A helical minibinder against bovine CD94

The binder covers a patch of strands and surrounding loops on the C-type lectin domain of CD94, a natural killer cell antigen from Bos taurus. All structures and binding effects described here are predicted by computation; none has been measured in the laboratory.

Target sequence: YQCNCYFISNELKTWKDGRDFCVSHNSSLLQIQTRNEPAFMKFSTSFYWIGLSYDEEHHAWLWEDNSTLSQDLLPFFKSVNPKNCIMYNPRGRILDAYCEKKFRYICK

Starting binder, 81 residues: SAEEELRELQEEYNSILEALAETAEREKSEEAIGRLEVFLEFLEEEGARAEKSPNATEGLKEYYRYMISEAKRLIKYFRAQ

This is the structural model for those sequences.
Amino acid sequence: YQCNCYFISNELKTWKDGRDFCVSHNSSLLQIQTRNEPAFMKFSTSFYWIGLSYDEEHHAWLWEDNSTLSQDLLPFFKSVNPKNCIMYNPRGRILDAYCEKKFRYICK
Amino acid sequence: SAEEELRELQEEYNSILEALAETAEREKSEEAIGRLEVFLEFLEEEGARAEKSPNATEGLKEYYRYMISEAKRLIKYFRAQ
Repeated sequence: YQCNCYFISNELKTWKDGRDFCVSHNSSLLQIQTRNEPAFMKFSTSFYWIGLSYDEEHHAWLWEDNSTLSQDLLPFFKSVNPKNCIMYNPRGRILDAYCEKKFRYICK
Repeated sequence: SAEEELRELQEEYNSILEALAETAEREKSEEAIGRLEVFLEFLEEEGARAEKSPNATEGLKEYYRYMISEAKRLIKYFRAQ
């Protein structure tokens, strides 16, 4: 049977090191669909690096699989700096921070 | 333990607030101050939830009150610059 398994780090990494960890374990930084979050993640009060970044060439926010940020989610990202990396709290808050800062991350 | 969980939360949230303050100091922009406001709103929501929870310790409730106060102080400071 298929498993939608998440790796929720206790270790702190830069965005790139977190992404590299996910990739090396046959996963990627989390791609969110805010309305379909697993129930256990809604109890977390932490912020995590996720797999969204701004692509300057295409003027678009892209997930690690190159899909675009959906229209439903765009309002949550209006205030973020496109040069920064994105943190997510499972109750729906978005923050951006310098990508070299070390925070927890989620692979899926 | 509850004490260990609070300590980990403090380390994380202190680090977030420091990172956001650093951005506001370096960039001196309304967008950078806006991140502090997003975090403040989050802290107010989580703090209110903790105040109503029978399982939340007084230490946790006090920490949220402290962080809310600090986020407000920083926002006021950077907007006065």

Binder helix 1 lies along target loops that include T45 to F47 and K101 to F103. Helix 2 crosses the strand running from target R93 to D96 and reaches R91. Each mutant is made from the best design so far and compared with it.

1. E22D shortens a glutamate on binder helix 1 that forms a salt bridge with target K101. The swap appears detrimental to predicted binding and is not kept. The aspartate still pairs with K101, so the contacts alone do not explain the loss. A side chain one carbon shorter may reach the lysine with poorer geometry.

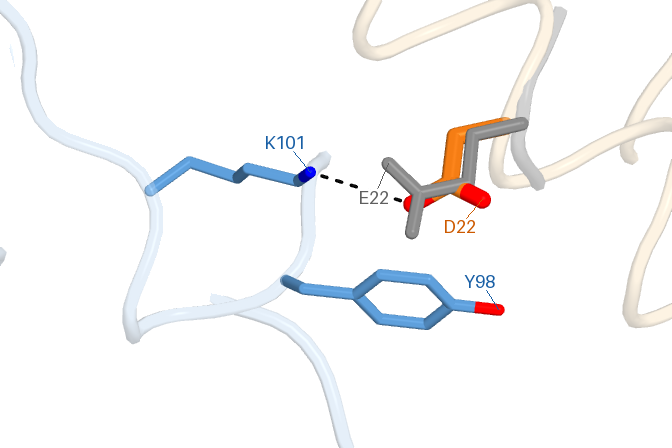
E22D near target Y98 and K101, with the old side chain in gray, the new one in orange and the target's residues in blue. These views use one predicted model apiece and draw its polar contacts as dashes; the text follows the consensus of the predictions, so the two can differ.

2. V38N replaces a helix 2 valine that rests against target L95. For this mutant, predicted association is on par with the best design so far, and the valine stays. The asparagine still meets L95 and adds hydrogen bonds to target R93 and the backbone of I94, while binder R35 loses its bond to the backbone of target S79. The new bonds may only repay that loss and the cost of stripping water from an amide.

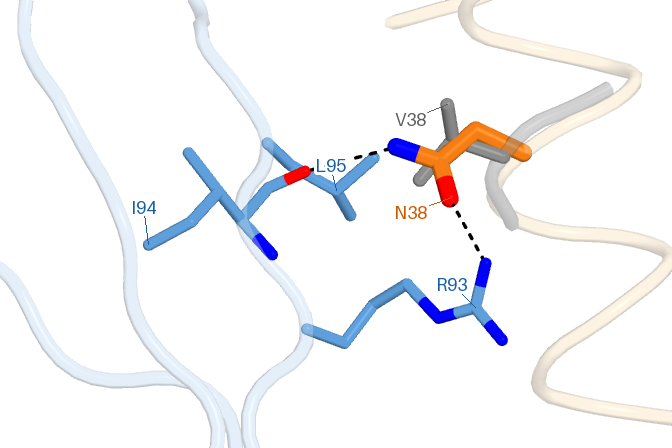
V38N beside target R93, I94 and L95.

3. E22P puts proline in place of the binder glutamate that pairs with target K101. If it is introduced, binding is expected to weaken sharply, so it is dropped. The proline makes no lasting contact with the target, and the binder settles in a different pose. Besides removing the charge, proline lacks the backbone NH that a helix needs and probably distorts helix 1.

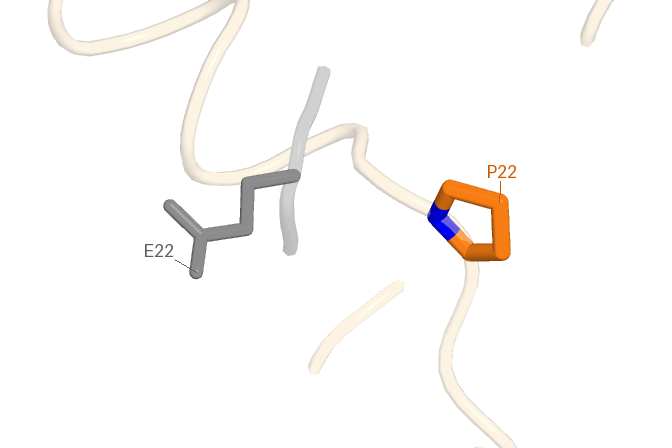
E22P, with the old binder laid onto the new pose and no target residue close enough to be drawn.

4. E46R reverses the charge of a helix 2 glutamate that forms a salt bridge with target R91. The predicted call is a large reduction in binding, and the swap is rejected. The mutant cannot be placed reliably on the target. Binder R49 already lies close to R91, so another arginine likely turns a compensated site into a repulsive cluster of positive charges.

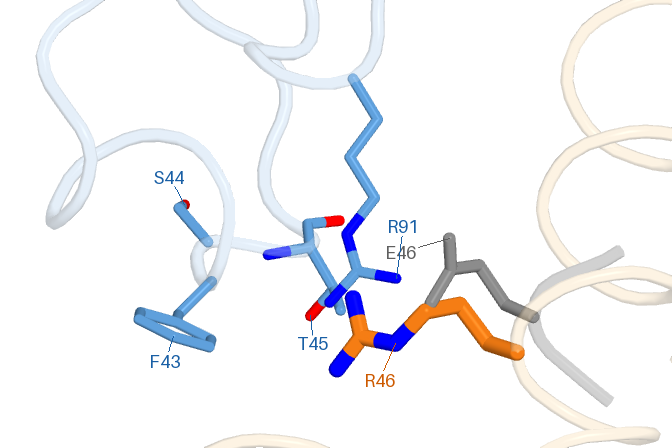
E46R, laid onto the earlier design's pose, with target F43, S44, T45 and R91.

5. E12D shortens a helix 1 glutamate that touches target S46 and hydrogen bonds to it and to the backbone of F47. The swap appears beneficial to predicted binding, and this mutant becomes the best design so far. The aspartate keeps the S46 hydrogen bond, gives up the one to F47, and lies against target R104 in a new salt bridge. Elsewhere, binder E11 gains contact with target L12, and binder R35 loses its bond to target S79. The shorter acid probably holds its charge where the arginine can best engage it.

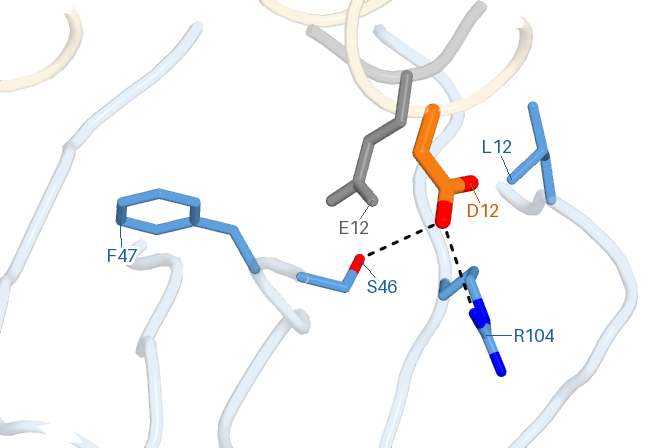
E12D among target L12, S46, F47 and R104.

6. L20M/R26K/E45D changes binder residues that respectively graze target L95 and D96, lean on Y98, and form a salt bridge with R93. The mutant's computed association matches that of the best design so far, and none of the swaps is kept. Binder M20 sits more firmly on target L95, K26 only brushes Y98, and D45 retains the bridge to R93. Binder Y13 also gains contact with target S46. These conservative swaps may each matter little, or their effects may cancel.

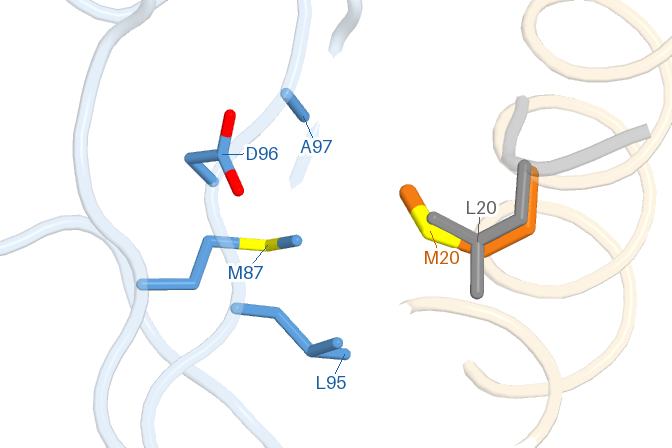
L20M near target M87, L95, D96 and A97.

7. R26K alone replaces the helix 1 arginine that lies against target Y98. With this swap, binding is expected to stay about the same, and the arginine is retained. The lysine makes only glancing contact with Y98, while binder R35 gains contact with target L95. Close packing between position 26 and the tyrosine seems to contribute little.

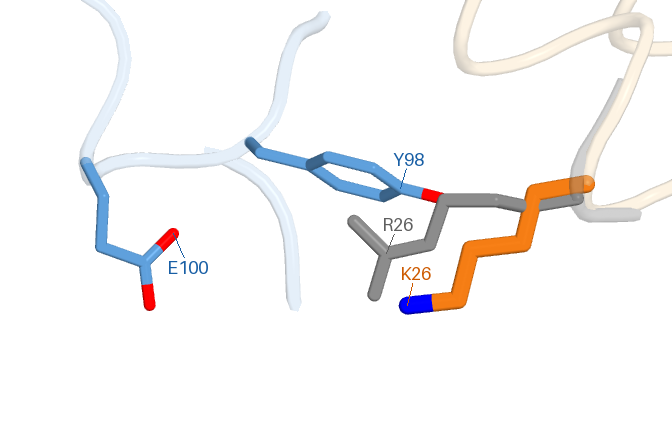
R26K beside target Y98 and E100.

8. D12S/I16L/R35I alters the binder aspartate that engages target S46 and R104, the isoleucine seated on F47 and F103, and the arginine paired with D96. Predicted binding falls steeply, and the mutant is discarded. In a changed pose, binder S12 meets target F103 and the backbone of K102, L16 touches F47, M87 and F103, and I35 lies on F47 and R93. Losing salt bridges on both helices is a plausible cause, although no single swap can be blamed.

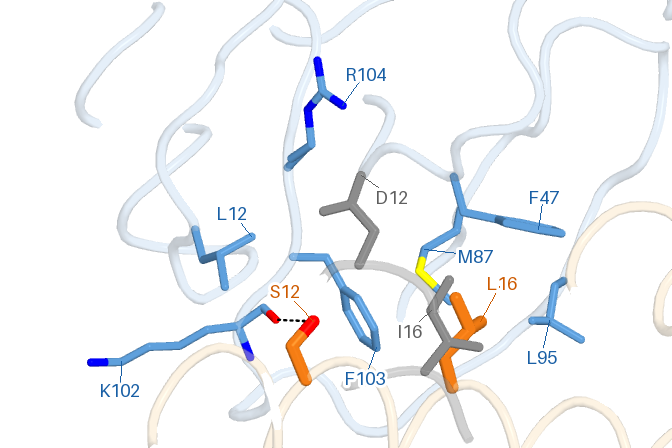
I16L and D12S with target L12, F47, M87, L95, K102, F103 and R104.

9. E22A trims the binder's partner for target K101 to a methyl group. The swap appears detrimental in the prediction and is not adopted. The alanine has no persistent target contact, and a new contact between binder A19 and target F103 does not compensate. Since alanine suits a helix, the missing salt bridge is the likely cause. With the aspartate and proline results, this suggests that the position needs both the charge and the reach of glutamate.

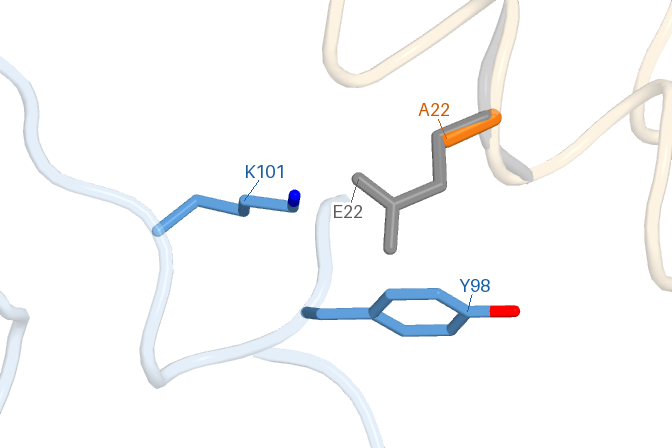
E22A near target Y98 and K101.

10. I16Y places a tyrosine where the binder's isoleucine nestles against target F47 and F103. Predicted association is strongly disfavored relative to the best design so far, so the isoleucine stays. No dependable bound arrangement emerges. The rigid ring is probably too large for this hydrophobic site, and its hydroxyl may be buried without a partner.

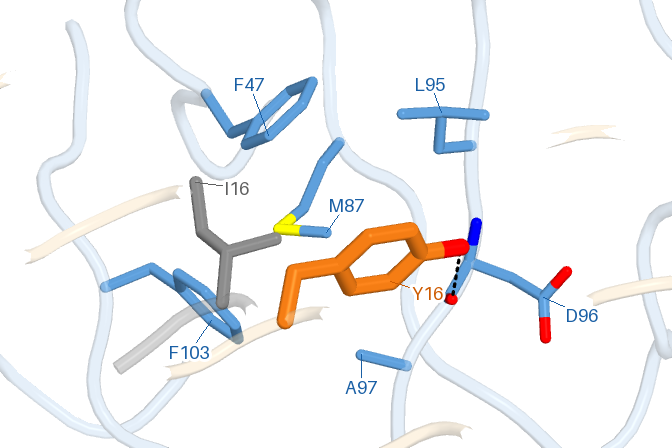
I16Y with target F47, M87, L95, D96, A97 and F103.

11. E11L/D12F/E45K replaces binder acids that respectively touch target L12, engage S46 and R104, and pair with R93. If these swaps are introduced together, binding is expected to weaken greatly, and all are dropped. The position of the binder on the target becomes uncertain. D12F removes the charge that paired with R104, and E45K sets a positive charge opposite R93. Either could be damaging, but their effects are not separated here.

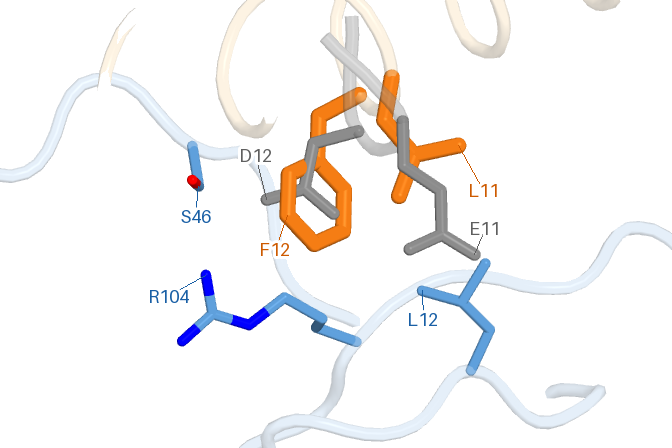
D12F and E11L near target L12, S46 and R104.

12. F39R replaces a helix 2 phenylalanine that sits against target F47 and L95. The prediction is for greatly reduced binding, and the swap is rejected. The mutant yields no trustworthy model of the complex. Arginine likely fails because it removes aromatic packing and brings a charge onto a nonpolar surface.

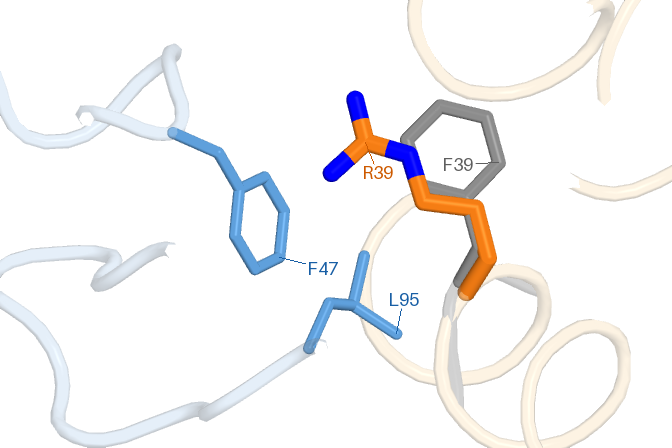
F39R, laid onto the earlier design's pose, with target F47 and L95.

13. T23R/R26E/A80S changes two helix 1 residues that contact target Y98 and a helix 3 alanine with no regular target contact. The combination appears inconsequential for predicted binding and is not carried forward. Binder R23 keeps the Y98 contact and adds a salt bridge and a backbone hydrogen bond with target D96, while E26 scarcely reaches Y98 and S80 remains unengaged. Binder A19 and R35 gain contacts, but F39 loses target L95. The gains and losses may offset one another.

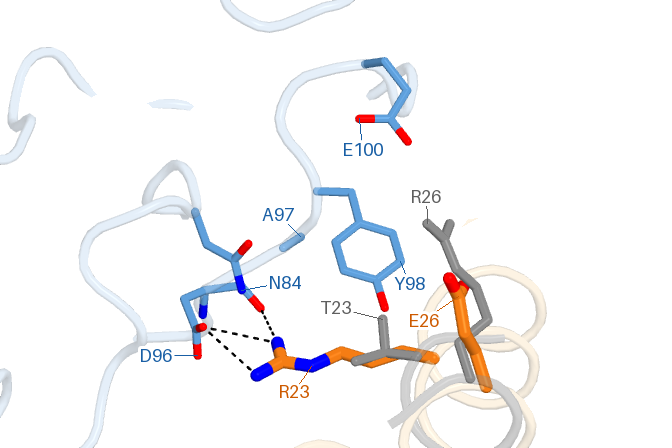
T23R and R26E near target N84, D96, A97, Y98 and E100.

14. S15Q/T23S/E31Q changes a binder serine touching target F103, a threonine touching Y98, and a helix 2 glutamate with no stable partner on the target. Predicted association is favored, and this mutant becomes the best design so far, with E12D retained. Binder Q15 keeps the F103 contact and hydrogen bonds to the backbone of target K102, while S23 stays against Y98. Binder Q31 lies on target S79 and N81 and hydrogen bonds to the S79 backbone. The glutamines plausibly help by reaching exposed loop backbone, though the gain can be assigned only to the set.

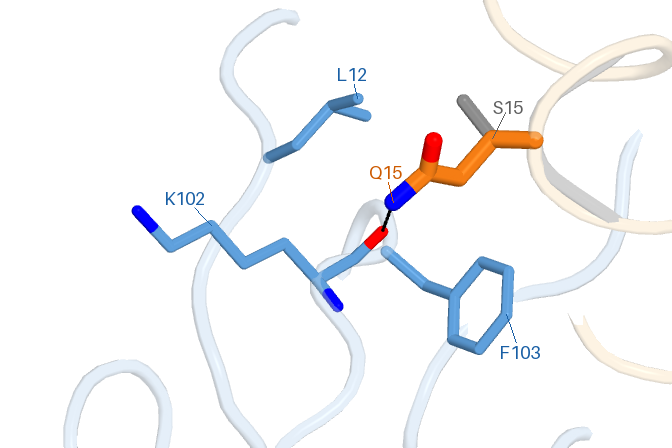
S15Q with target L12, K102 and F103.

15. E11Q neutralizes the helix 1 glutamate that rests on target L12. With this swap, computed binding stays about the same, and the glutamate is kept. The similarly shaped glutamine also rests on L12, suggesting that this contact does not depend on charge.

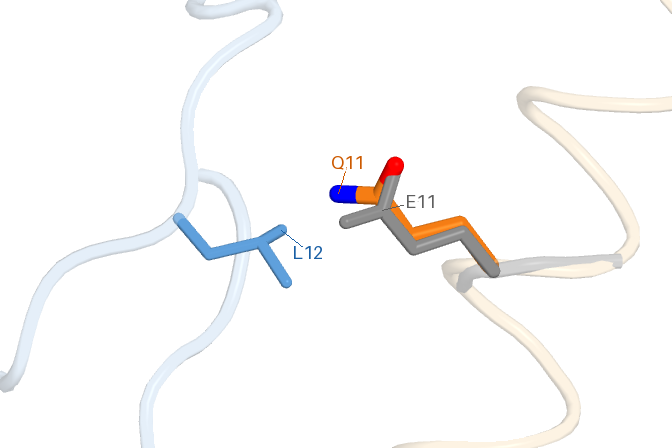
E11Q beside target L12.

16. E27H/R35Q/E41Y replaces a binder glutamate hydrogen bonded to target Y98, the arginine paired with D96, and a glutamate paired with R93. The predicted call is much weaker binding, and the mutant is set aside. Binder H27 loses hold of the target and Y41 only skims R93. Binder Q35 touches target L95 and hydrogen bonds to D96, as does Q31, while S23 loses Y98. The new neutral bonds probably cannot replace the lost salt bridges, but the share of each swap is unknown.

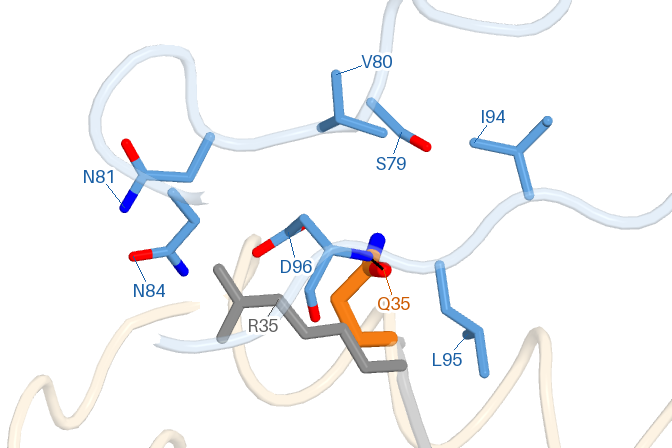
R35Q with target S79, V80, N81, N84, I94, L95 and D96.

17. I16L, now on its own, changes the branching of the binder side chain seated on target F47 and F103. It appears inconsequential for predicted binding, and the isoleucine remains. The leucine keeps both contacts and reaches target M87 and L95, while binder A19 and L20 lose their contacts with target K101 and L95, respectively. The site seems to accept an aliphatic residue of this size, which points to the other swaps, or their combination with I16L, as the problem in mutant 8.

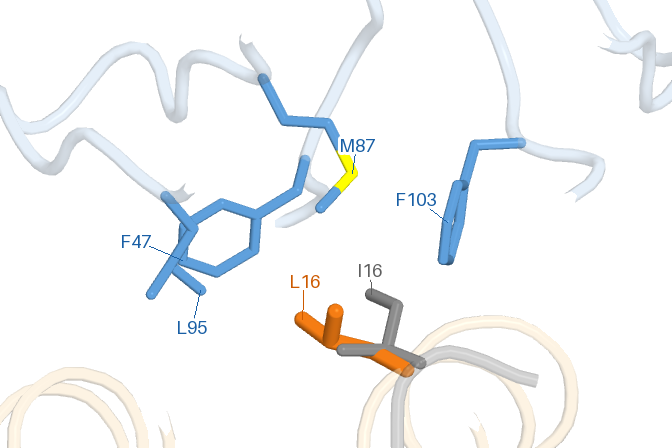
I16L among target F47, M87, L95 and F103.

18. L20F/R26T/R35K changes the binder leucine on target L95, the arginine on Y98, and the arginine paired with D96. Predicted association is disfavored relative to the best design so far, and the swaps are not kept. Binder F20 still meets L95, T26 hardly reaches Y98, and K35 preserves the salt bridge. Binder Y13 gains a hydrogen bond to target T45, but binder F39 loses target L95 and F42 loses T45. The larger residue at position 20 may push helix 2 out of place, although no swap is isolated.

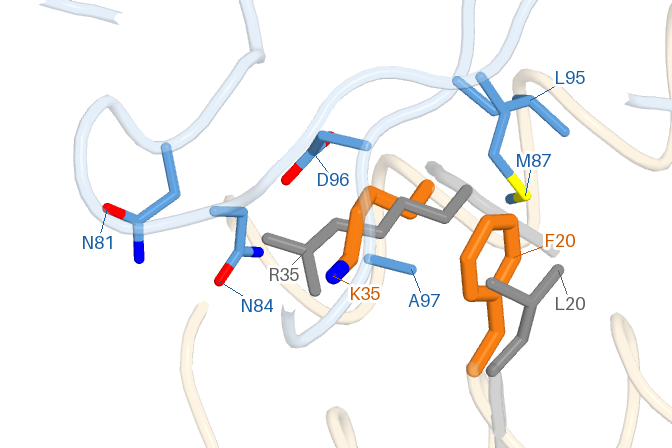
R35K and L20F with target N81, N84, M87, L95, D96 and A97.

The best design overall is mutant 14, which carries E12D/S15Q/T23S/E31Q. It is predicted to bind far better than the starting design, and its interface is modelled with confidence.

Final binder: SAEEELRELQEDYNQILEALAESAEREKSEQAIGRLEVFLEFLEEEGARAEKSPNATEGLKEYYRYMISEAKRLIKYFRAQ

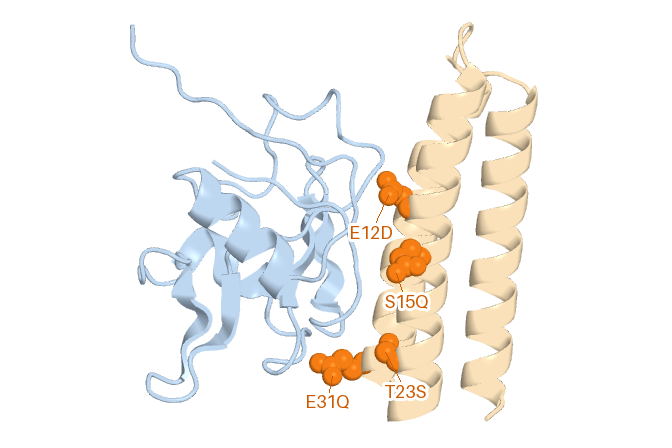
The final complex, with the target in pale blue, the binder in pale orange and the side chains that differ from the start as orange spheres.

The predictions favor a binder that covers target F47, L95 and F103 with hydrophobic side chains: isoleucine or leucine at position 16 and phenylalanine at 39. Binder L20, V38 and F42 complete this patch, although asparagine is tolerated at 38 and F42 is untested. Around it, the target's basic residues call for acids of suitable length: aspartate at 12 for R104, glutamate at 22 for K101, and glutamate at 46 for R91. Acids at 41 and 45 facing target R93, and arginine at 35 facing D96, also look worth keeping, though they are changed only in combinations. Glutamines at 15 and 31, introduced together with serine at 23, are favored for reaching the loop backbone, while positions 11 and 26 allow some variation. The predictions argue against a bulky ring at 16, a positive charge at 39 or opposite the target's arginines, proline within helix 1, and trading salt bridges for neutral contacts.